# Pairing a minibinder with a phosphopantetheinyl transferase

The target is a 4'-phosphopantetheinyl transferase family protein from Pseudomonas aeruginosa, possibly a single domain of it. Its site consists mostly of β-strands, which offer backbone hydrogen bonds and hydrophobic side chains, bordered by loops carrying charged residues.

Target sequence: WWPGLASIDAEGEVLVVDLLVGTVGEDRAPVWPAAISGSITHGDRWAAALVAARGDWRGLGLDVETLLEAERARYLHGEILTEGERLRFADDLERRTGLLVTLAFSLKESLFKALYPLVGKRFYFEHAELLEWRADGQARLRLLTDLSPEWRHGSELDAQFAVLDERLLSLVAVGA

Starting binder, 64 residues: PKVTIYEINIDGKPLTLAIAEFDEDDEDYDDDDDVYVVKIAVDEDGKHVKGVEPEIVKLKELLQ

A model of the two together, with the target as the first chain:
Amino acid sequence: WWPGLASIDAEGEVLVVDLLVGTVGEDRAPVWPAAISGSITHGDRWAAALVAARGDWRGLGLDVETLLEAERARYLHGEILTEGERLRFADDLERRTGLLVTLAFSLKESLFKALYPLVGKRFYFEHAELLEWRADGQARLRLLTDLSPEWRHGSELDAQFAVLDERLLSLVAVGA
Amino acid sequence: PKVTIYEINIDGKPLTLAIAEFDEDDEDYDDDDDVYVVKIAVDEDGKHVKGVEPEIVKLKELLQ
């Protein structure tokens, strides 16, 4: 089988993962081979891809965001956070505003990317909430709306994140 | 441009994360509307194929 930059169709399929950098990539969704789940994201001077065997993970979401400064995060928090989140994380909202708001935004973006291919239905910031986050990069999310018989109000998912060079990277992986 | 490949394990199931970072002074970074593609090789399990270096190309070159 051909490892690398061009596909050779043998028993072991090899994919080329295209990372898009620039202003033109939104209408150019990646085409994943049947055996692979994936997600891409890009930000100022970063491009990233997350891939895995579809037999392990049937939905993947990946998102990168520049950490918001506190004043900007405070300005945006009402559109990103639910009332429940604002109450649950009141101390974080006061002490770590930029981190909290960026994290919630990015996790909800990754959640959408992971679930949309599975449910075929758009949903927005008010339809999910962050339940918990830890310094070791673990987070937990809950849906606040019904998206499908499998994905209903109250459904919970694990998520992960990392802070790298003033950027926050988040991912959601849905088990097969 | 710098490409870093990470192997992630969640519940014992691997994922591959690739990050490309472009410097403003990078000679490969065009200030026009060019879109760059970082190509990596993975097997059907989604694992990076060792020995195949990432490649950076302009999207225009891939579309032929």
């Amino acid at each position: 089988w051909w490892p690398g930059l061009a596909s050779i169709d043998a028993e072991g399929e090899v994919l080329v993962v295209d990372l898009l950098v620039g202003t033109v990539g939104e209408d150019r969704a990646p085409v994943w081979p049947a055996a692979i789940s994936g997600s891409i994201t890009h930000g100022d001077r970063w491009a990233a891809a997350l891939v895995a065997a579809r037999g392990d993970w049937r939905g993947l979401g990946l998102d990168v965001e520049t950490l918001l400064e506190a004043e900007r995060a405070r300005y945006l928090h009402g559109e990103i956070l639910t009332e429940g989140e604002r109450l649950r994380f009141a101390d974080d909202l006061e002490r770590r505003t930029g981190l909290l708001v960026t994290l919630a935004f990015s996790l909800k973006e990754s959640l959408f990317k992971a679930l949309y291919p599975l449910v075929g239905k758009r949903f927005y910031f008010e339809h999910a909430e962050l339940l918990e986050w830890r310094a070791d990069g673990q987070a937990r999310l809950r849906l606040l709306t019904d998206l499908s018989p499998e994905w209903r109000h109250g459904s919970e998912l694990d998520a992960q994140f990392a802070v790298l060079d003033e950027r926050l990277l988040s991912l959601v992986a849905v088990g097969a | 441009p710098k490409v870093t490949i990470y192997e992630i394990n969640i519940d014992g199931k691997p994922l591959t994360l690739a990050i490309a970072e472009f410097d403003e002074d990078d000679e490969d970074y065009d200030d026009d509307d060019d879109v760059y593609v970082v190509k990596i090789a993975v097997d059907e399990d989604g694992k990076h194929v060792k020995g195949v270096e990432p490649e950076i190309v302009k999207l225009k070159e891939l579309l032929q």

Every structure here, and every gain, loss or tie, comes from computation rather than measurement.

Initially, binder strand 2 pairs with the target's R45 to V51, and strand 3 with its V17 to V21. Each round modifies the running best, and substitutions carry forward only when they come out ahead.

## Strands 2 and 3 around the target's R45 and V21

Round 1 makes D23S, at a loop aspartate that grazes the target's R45. It is predicted to be neutral. Serine hydrogen-bonds to that arginine through the backbone while binder F22 loses a similar bond, probably an even trade.

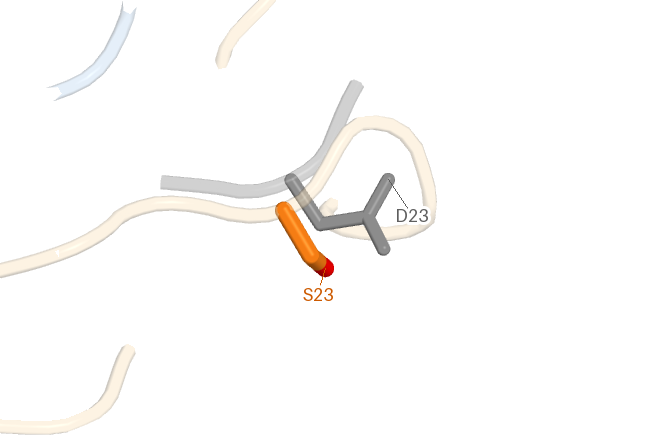
D23S, with the old side chain gray and the new one orange; target residues, blue in these close-ups, are too distant to appear here. Dashes in these pictures mark polar contacts in a single prediction; the discussion ignores those that don't recur across predictions.

Round 2 tries F22Y+V52L+L59D. F22 touches the target's V21 and bonds to R45, while the other two have no lasting target contact. The prediction is about level. Tyrosine trades target V21 for packing against R45, and the pose shifts, loosening some strand 3 contacts.

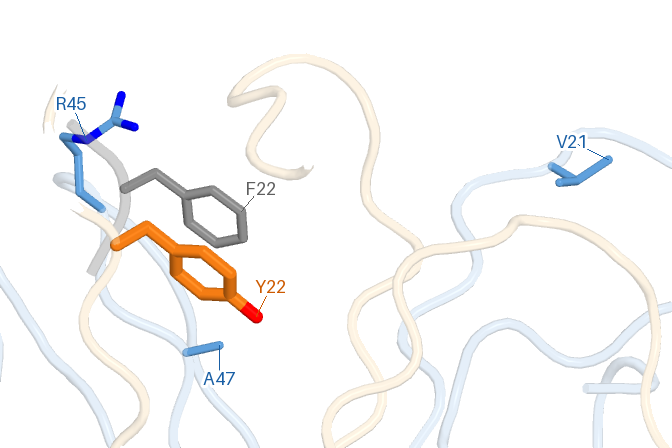
F22Y beside target V21, R45 and A47.

In round 3, Y36R replaces a tyrosine whose backbone pairs with the target's V21. This is also predicted to be neutral. The binder shifts and arginine only brushes target A47, suggesting that this pairing is dispensable.

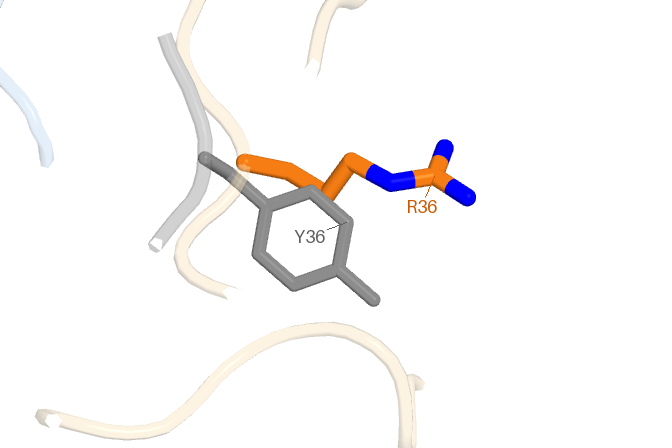
Y36R, with the old binder overlaid on the new pose and no target residue near enough to show.

Round 4 combines T16S+A20V+Y36F, at residues whose backbones pair with the target's V51, A47 and V21, respectively. There is no appreciable predicted change. Valine adds packing against target A47, perhaps offsetting the backbone bonds that strand 3 loses.

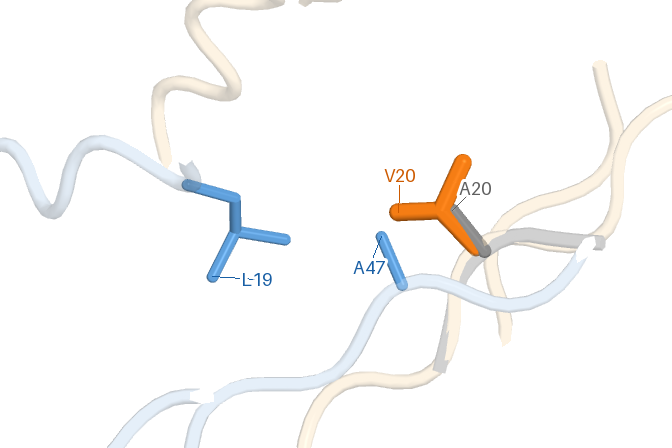
A20V next to target L19 and A47.

## The hydrophobic patch around the target's W57

Round 5 introduces D11V+K13R+L17G. D11 skims the target's W57, K13 rests against D56 and W57, and L17 against L62 and L169. The design comes out behind in the prediction. Valine and arginine add contacts around target W57, but glycine gives up the leucine's packing. Removing that hydrophobic side chain, and making the strand more flexible, is the likeliest cost.

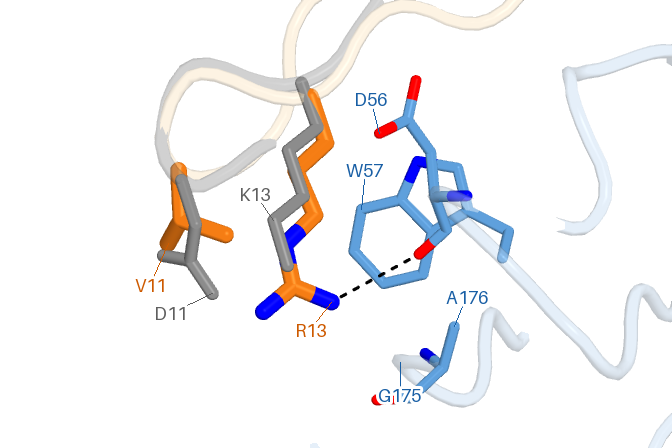
K13R and D11V near target D56 and W57.

Round 6 makes I10M+E21D+L62N. I10 touches the target's W57, E21 lies against W46 near the like-charged D165, and binder L62 makes no stable contact. The set is predicted to be neutral. Methionine reaches target Q160, L171 and A173, and aspartate hydrogen-bonds to W46, though the charge mismatch persists. Extra contacts need not bring a predicted gain.

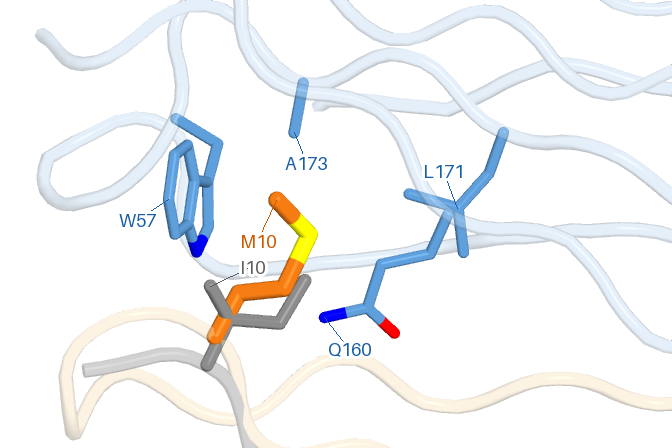
I10M among target W57, Q160, L171 and A173.

## Side chains along the paired strands

Round 7 tries P14S+F22V+Y36F. P14 lightly touches the target's A52, D56 and W57, F22 contacts V21 and R45, and Y36 pairs with V21. This is predicted to improve binding and becomes the running best. Positions 22 and 36 keep their strand pairing, while salt bridges form from binder E21 to target R167 and binder K39 to target D18. Serine and valine may suit the strand better than their predecessors, but no substitution is isolated.

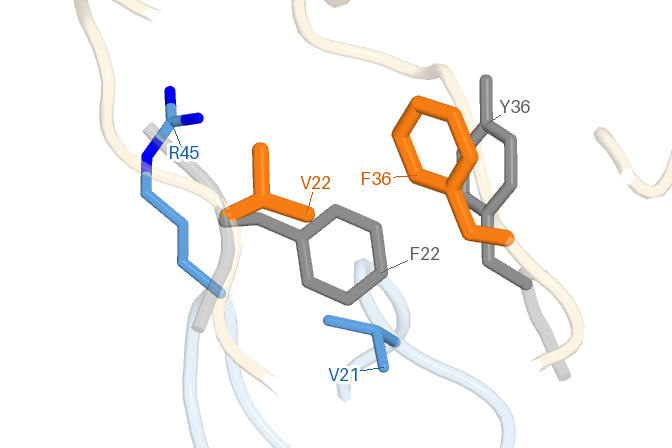
F22V and Y36F with target V21 and R45.

Round 8 tests T16S+D23S+K39F. T16 pairs with and leans on the target's V51, D23 grazes R45, and K39 touches V16 and forms a salt bridge with D18. The result is a predicted loss. Serine 16 sheds its packing, and phenylalanine retains only target V16. Since both serines appeared in neutral rounds, the missing salt bridge is the leading suspect.

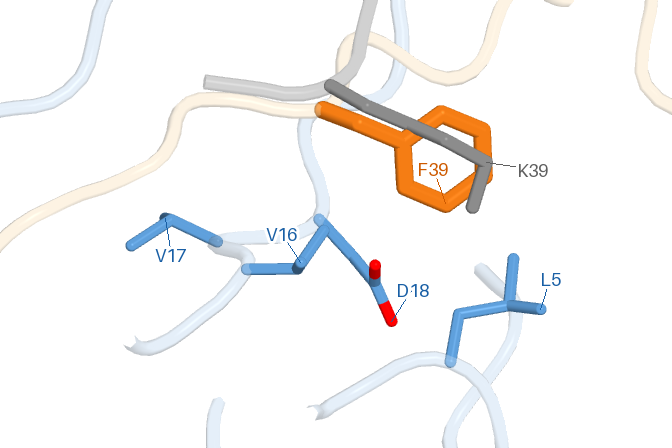
K39F beside target V16, V17 and D18.

Round 9 brings F36W+V37R+A41I. F36 pairs with the target's V21, V37 sits against D18 and L20, and A41 brushes V14 and L15. Binding is predicted to be impaired. Isoleucine meets target V14, while arginine takes over the D18 salt bridge from binder K39 and leaves target L20. That may sacrifice hydrophobic packing merely to relocate a charge pair.

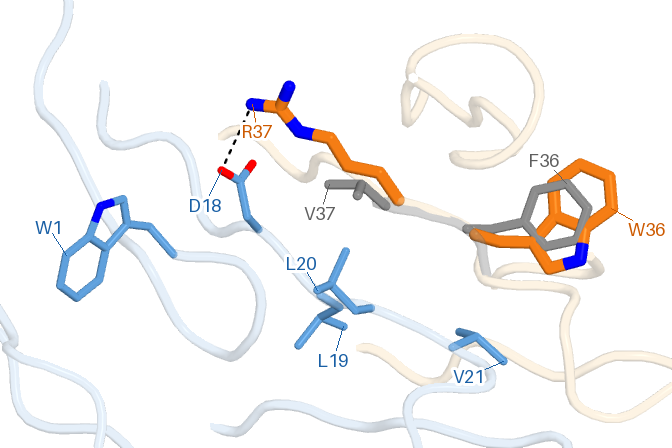
V37R and F36W near target D18, L20 and V21.

## Strand 4 and the neighboring strand 2

Round 10 makes G51I, at a strand 4 glycine with no consistent target contact. The prediction is a tie. Isoleucine reaches the target's A49 and V51, but the pose shifts and binder T16 and F36 lose contacts, possibly cancelling the benefit.

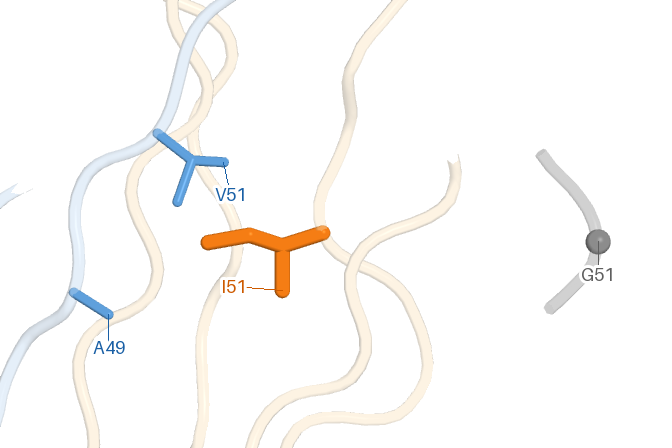
G51I with target A49 and V51, the old binder overlaid on the new pose.

Round 11 combines L15F+E24L+V35P. L15 nestles among the target's L50, A52, W57 and L60, E24 forms a salt bridge with R45, and V35 touches L20 and T23. A large predicted loss follows. Phenylalanine keeps its neighbors and adds target A173, but the salt bridge disappears and the pose moves. Proline, which lacks a backbone NH, may disrupt strand 3, where binder F36 loses its pairing.

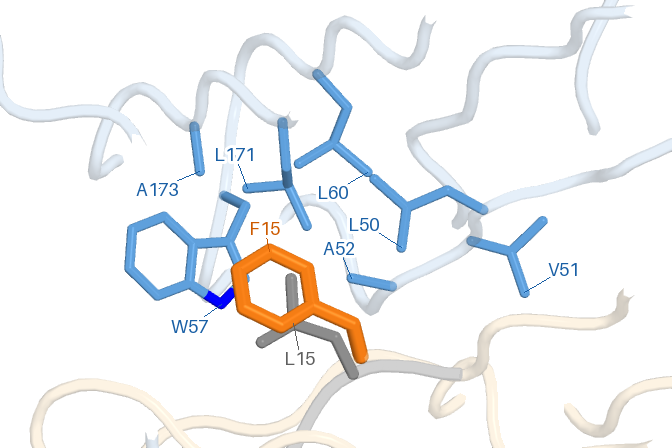
L15F surrounded by target L50, A52, W57, L60 and A173.

Round 12 tries A20D+E21K+E44D. A20 pairs with the target's A47, E21 bridges to R167 while close to D165, and E44 lies near the like-charged E13. The set is predicted to be deleterious. Lysine simply exchanges target R167 for D165, and binder K39 loses its salt bridge. Aspartate 20, a poor strand former, may also suit its nonpolar neighbor badly.

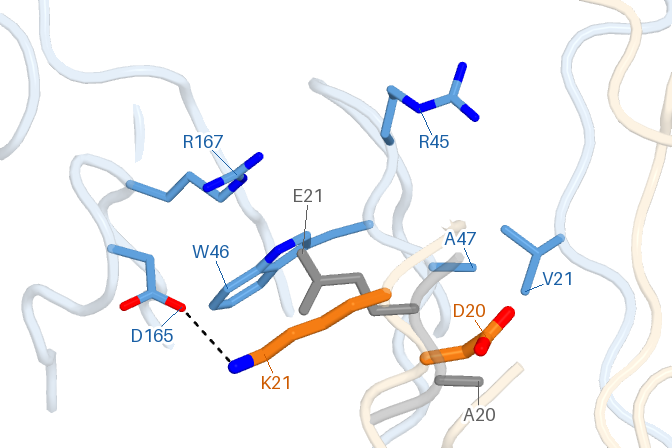
E21K and A20D near target W46, A47, D165 and R167.

Round 13 makes V3K+T16S+G51I. Neither V3 nor G51 holds a target contact, while T16 pairs with and touches the target's V51. The combination comes out ahead in the prediction and is carried forward. The pose shifts, strand 3 loses its bonds to target L19 and V21, and isoleucine settles against target A49 and V51. The smaller serine may make room for it, since G51I alone was neutral, although V3K could also contribute.

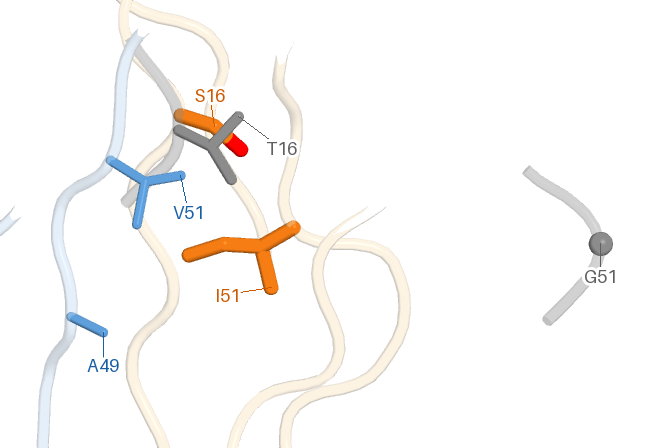
T16S and G51I beside target A49 and V51.

## Around the target's I36

Round 14 introduces A18G+Y29F+V42P. A18 pairs with the target's A49, Y29 touches R45, and V42 touches I36. The effect is predicted to be neutral. Glycine preserves the pairing, phenylalanine moves to target L20, and proline leaves I36. New packing by binder V35 and F36 may compensate.

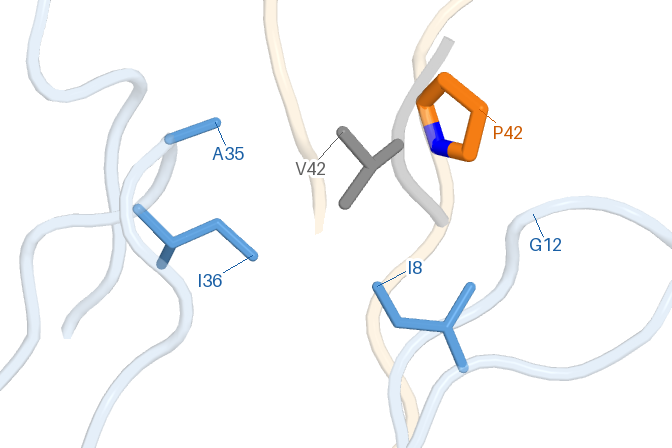
V42P near target G12, A35 and I36.

Round 15 tests L17M+I40Y+V42I. L17 contacts the target's L50, L62 and L169, I40 contacts I36 and V51, and V42 also meets I36. The design falls behind in the prediction. Methionine loses target L50, tyrosine exchanges V51 for E13 and P33, and isoleucine only skims I36. The original side chains probably fit these hydrophobic surfaces more closely.

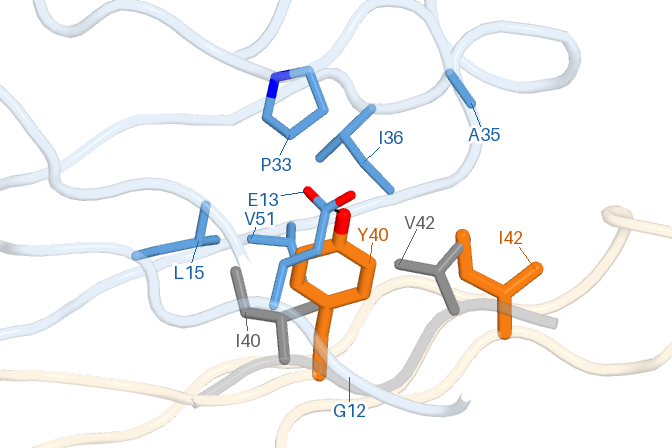
I40Y and V42I with target E13, P33, I36 and V51.

Round 16 makes G46S+K47H+V49W. G46 and K47 graze the target around A53, while V49 fits among its I36, V51, A52 and A53. This is predicted to impair binding severely. The loop residues lose touch, and tryptophan trades target V51 and A52 for V14 and A35. The ring may be too bulky, though replacing a loop glycine could also strain the backbone.

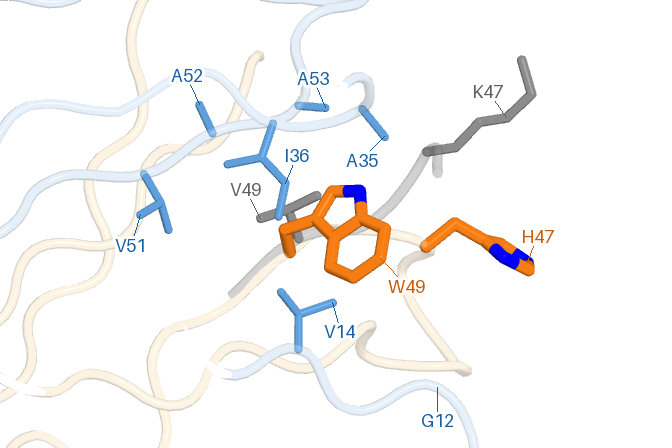
V49W and K47H near target V14, A35, I36 and A53.

## The binder loop beside the target's T23

Round 17 makes D31E, at an aspartate that touches the target's T23 and lies near its D44. The substitution is predicted to be beneficial and is kept. Glutamate rests against target V21, and its extra methylene plausibly lets the charge move away from D44.

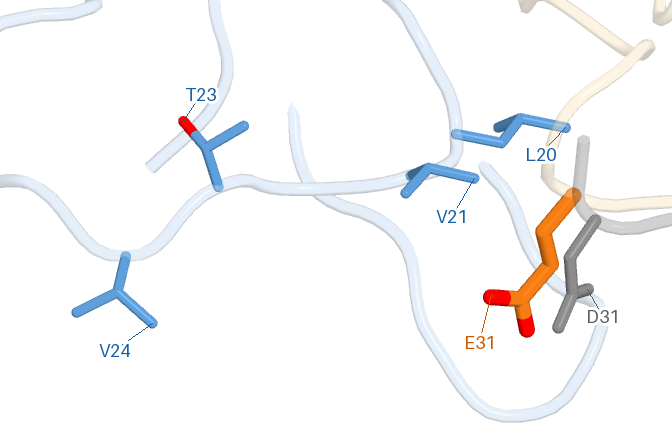
D31E alongside target L20, V21, T23 and V24.

## What the predictions favor

The best design carries V3K+P14S+T16S+F22V+D31E+Y36F+G51I. It comes out far ahead of the start in the prediction, with a confidently modelled interface.

Its sequence: PKKTIYEINIDGKSLSLAIAEVDEDDEDYDEDDDVFVVKIAVDEDGKHVKIVEPEIVKLKELLQ

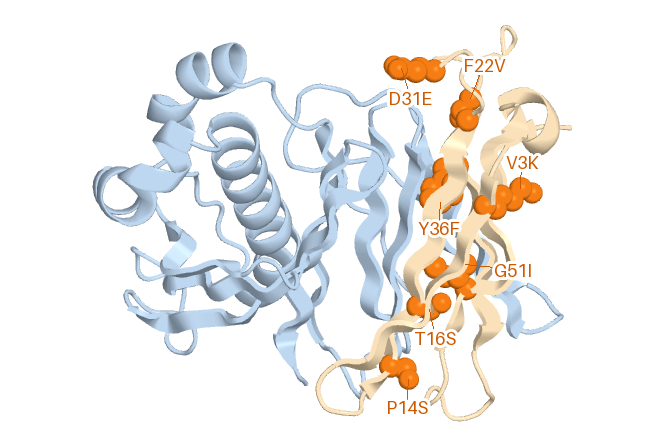
The final complex, with the target pale blue, the binder pale orange and side chains that differ from the start as orange spheres.

The predictions favor backbone pairing on both sides of the site. Binder positions 16, 18, 20 and 22 pair with the target's V51, A49, A47 and R45. Strand 3 can change register, and ends with F36, V38 and I40 bonded to target D18, V16 and V14.

For side chains, the models favor leucines at binder 15 and 17 against the patch around target L50, and compact branched residues at 40, 42 and 49 around target V51 and I36. Isoleucine 51 accompanies a gain when joined by serine 16 and lysine 3. At 31, glutamate is preferred to aspartate, the only gain traced to a single substitution.

The cautions are less certain, because each comes from combined substitutions: avoid glycine at binder 17, aspartate at 20, proline at 35, large aromatics at 40 and 49, and breaking salt bridges that the current pose uses.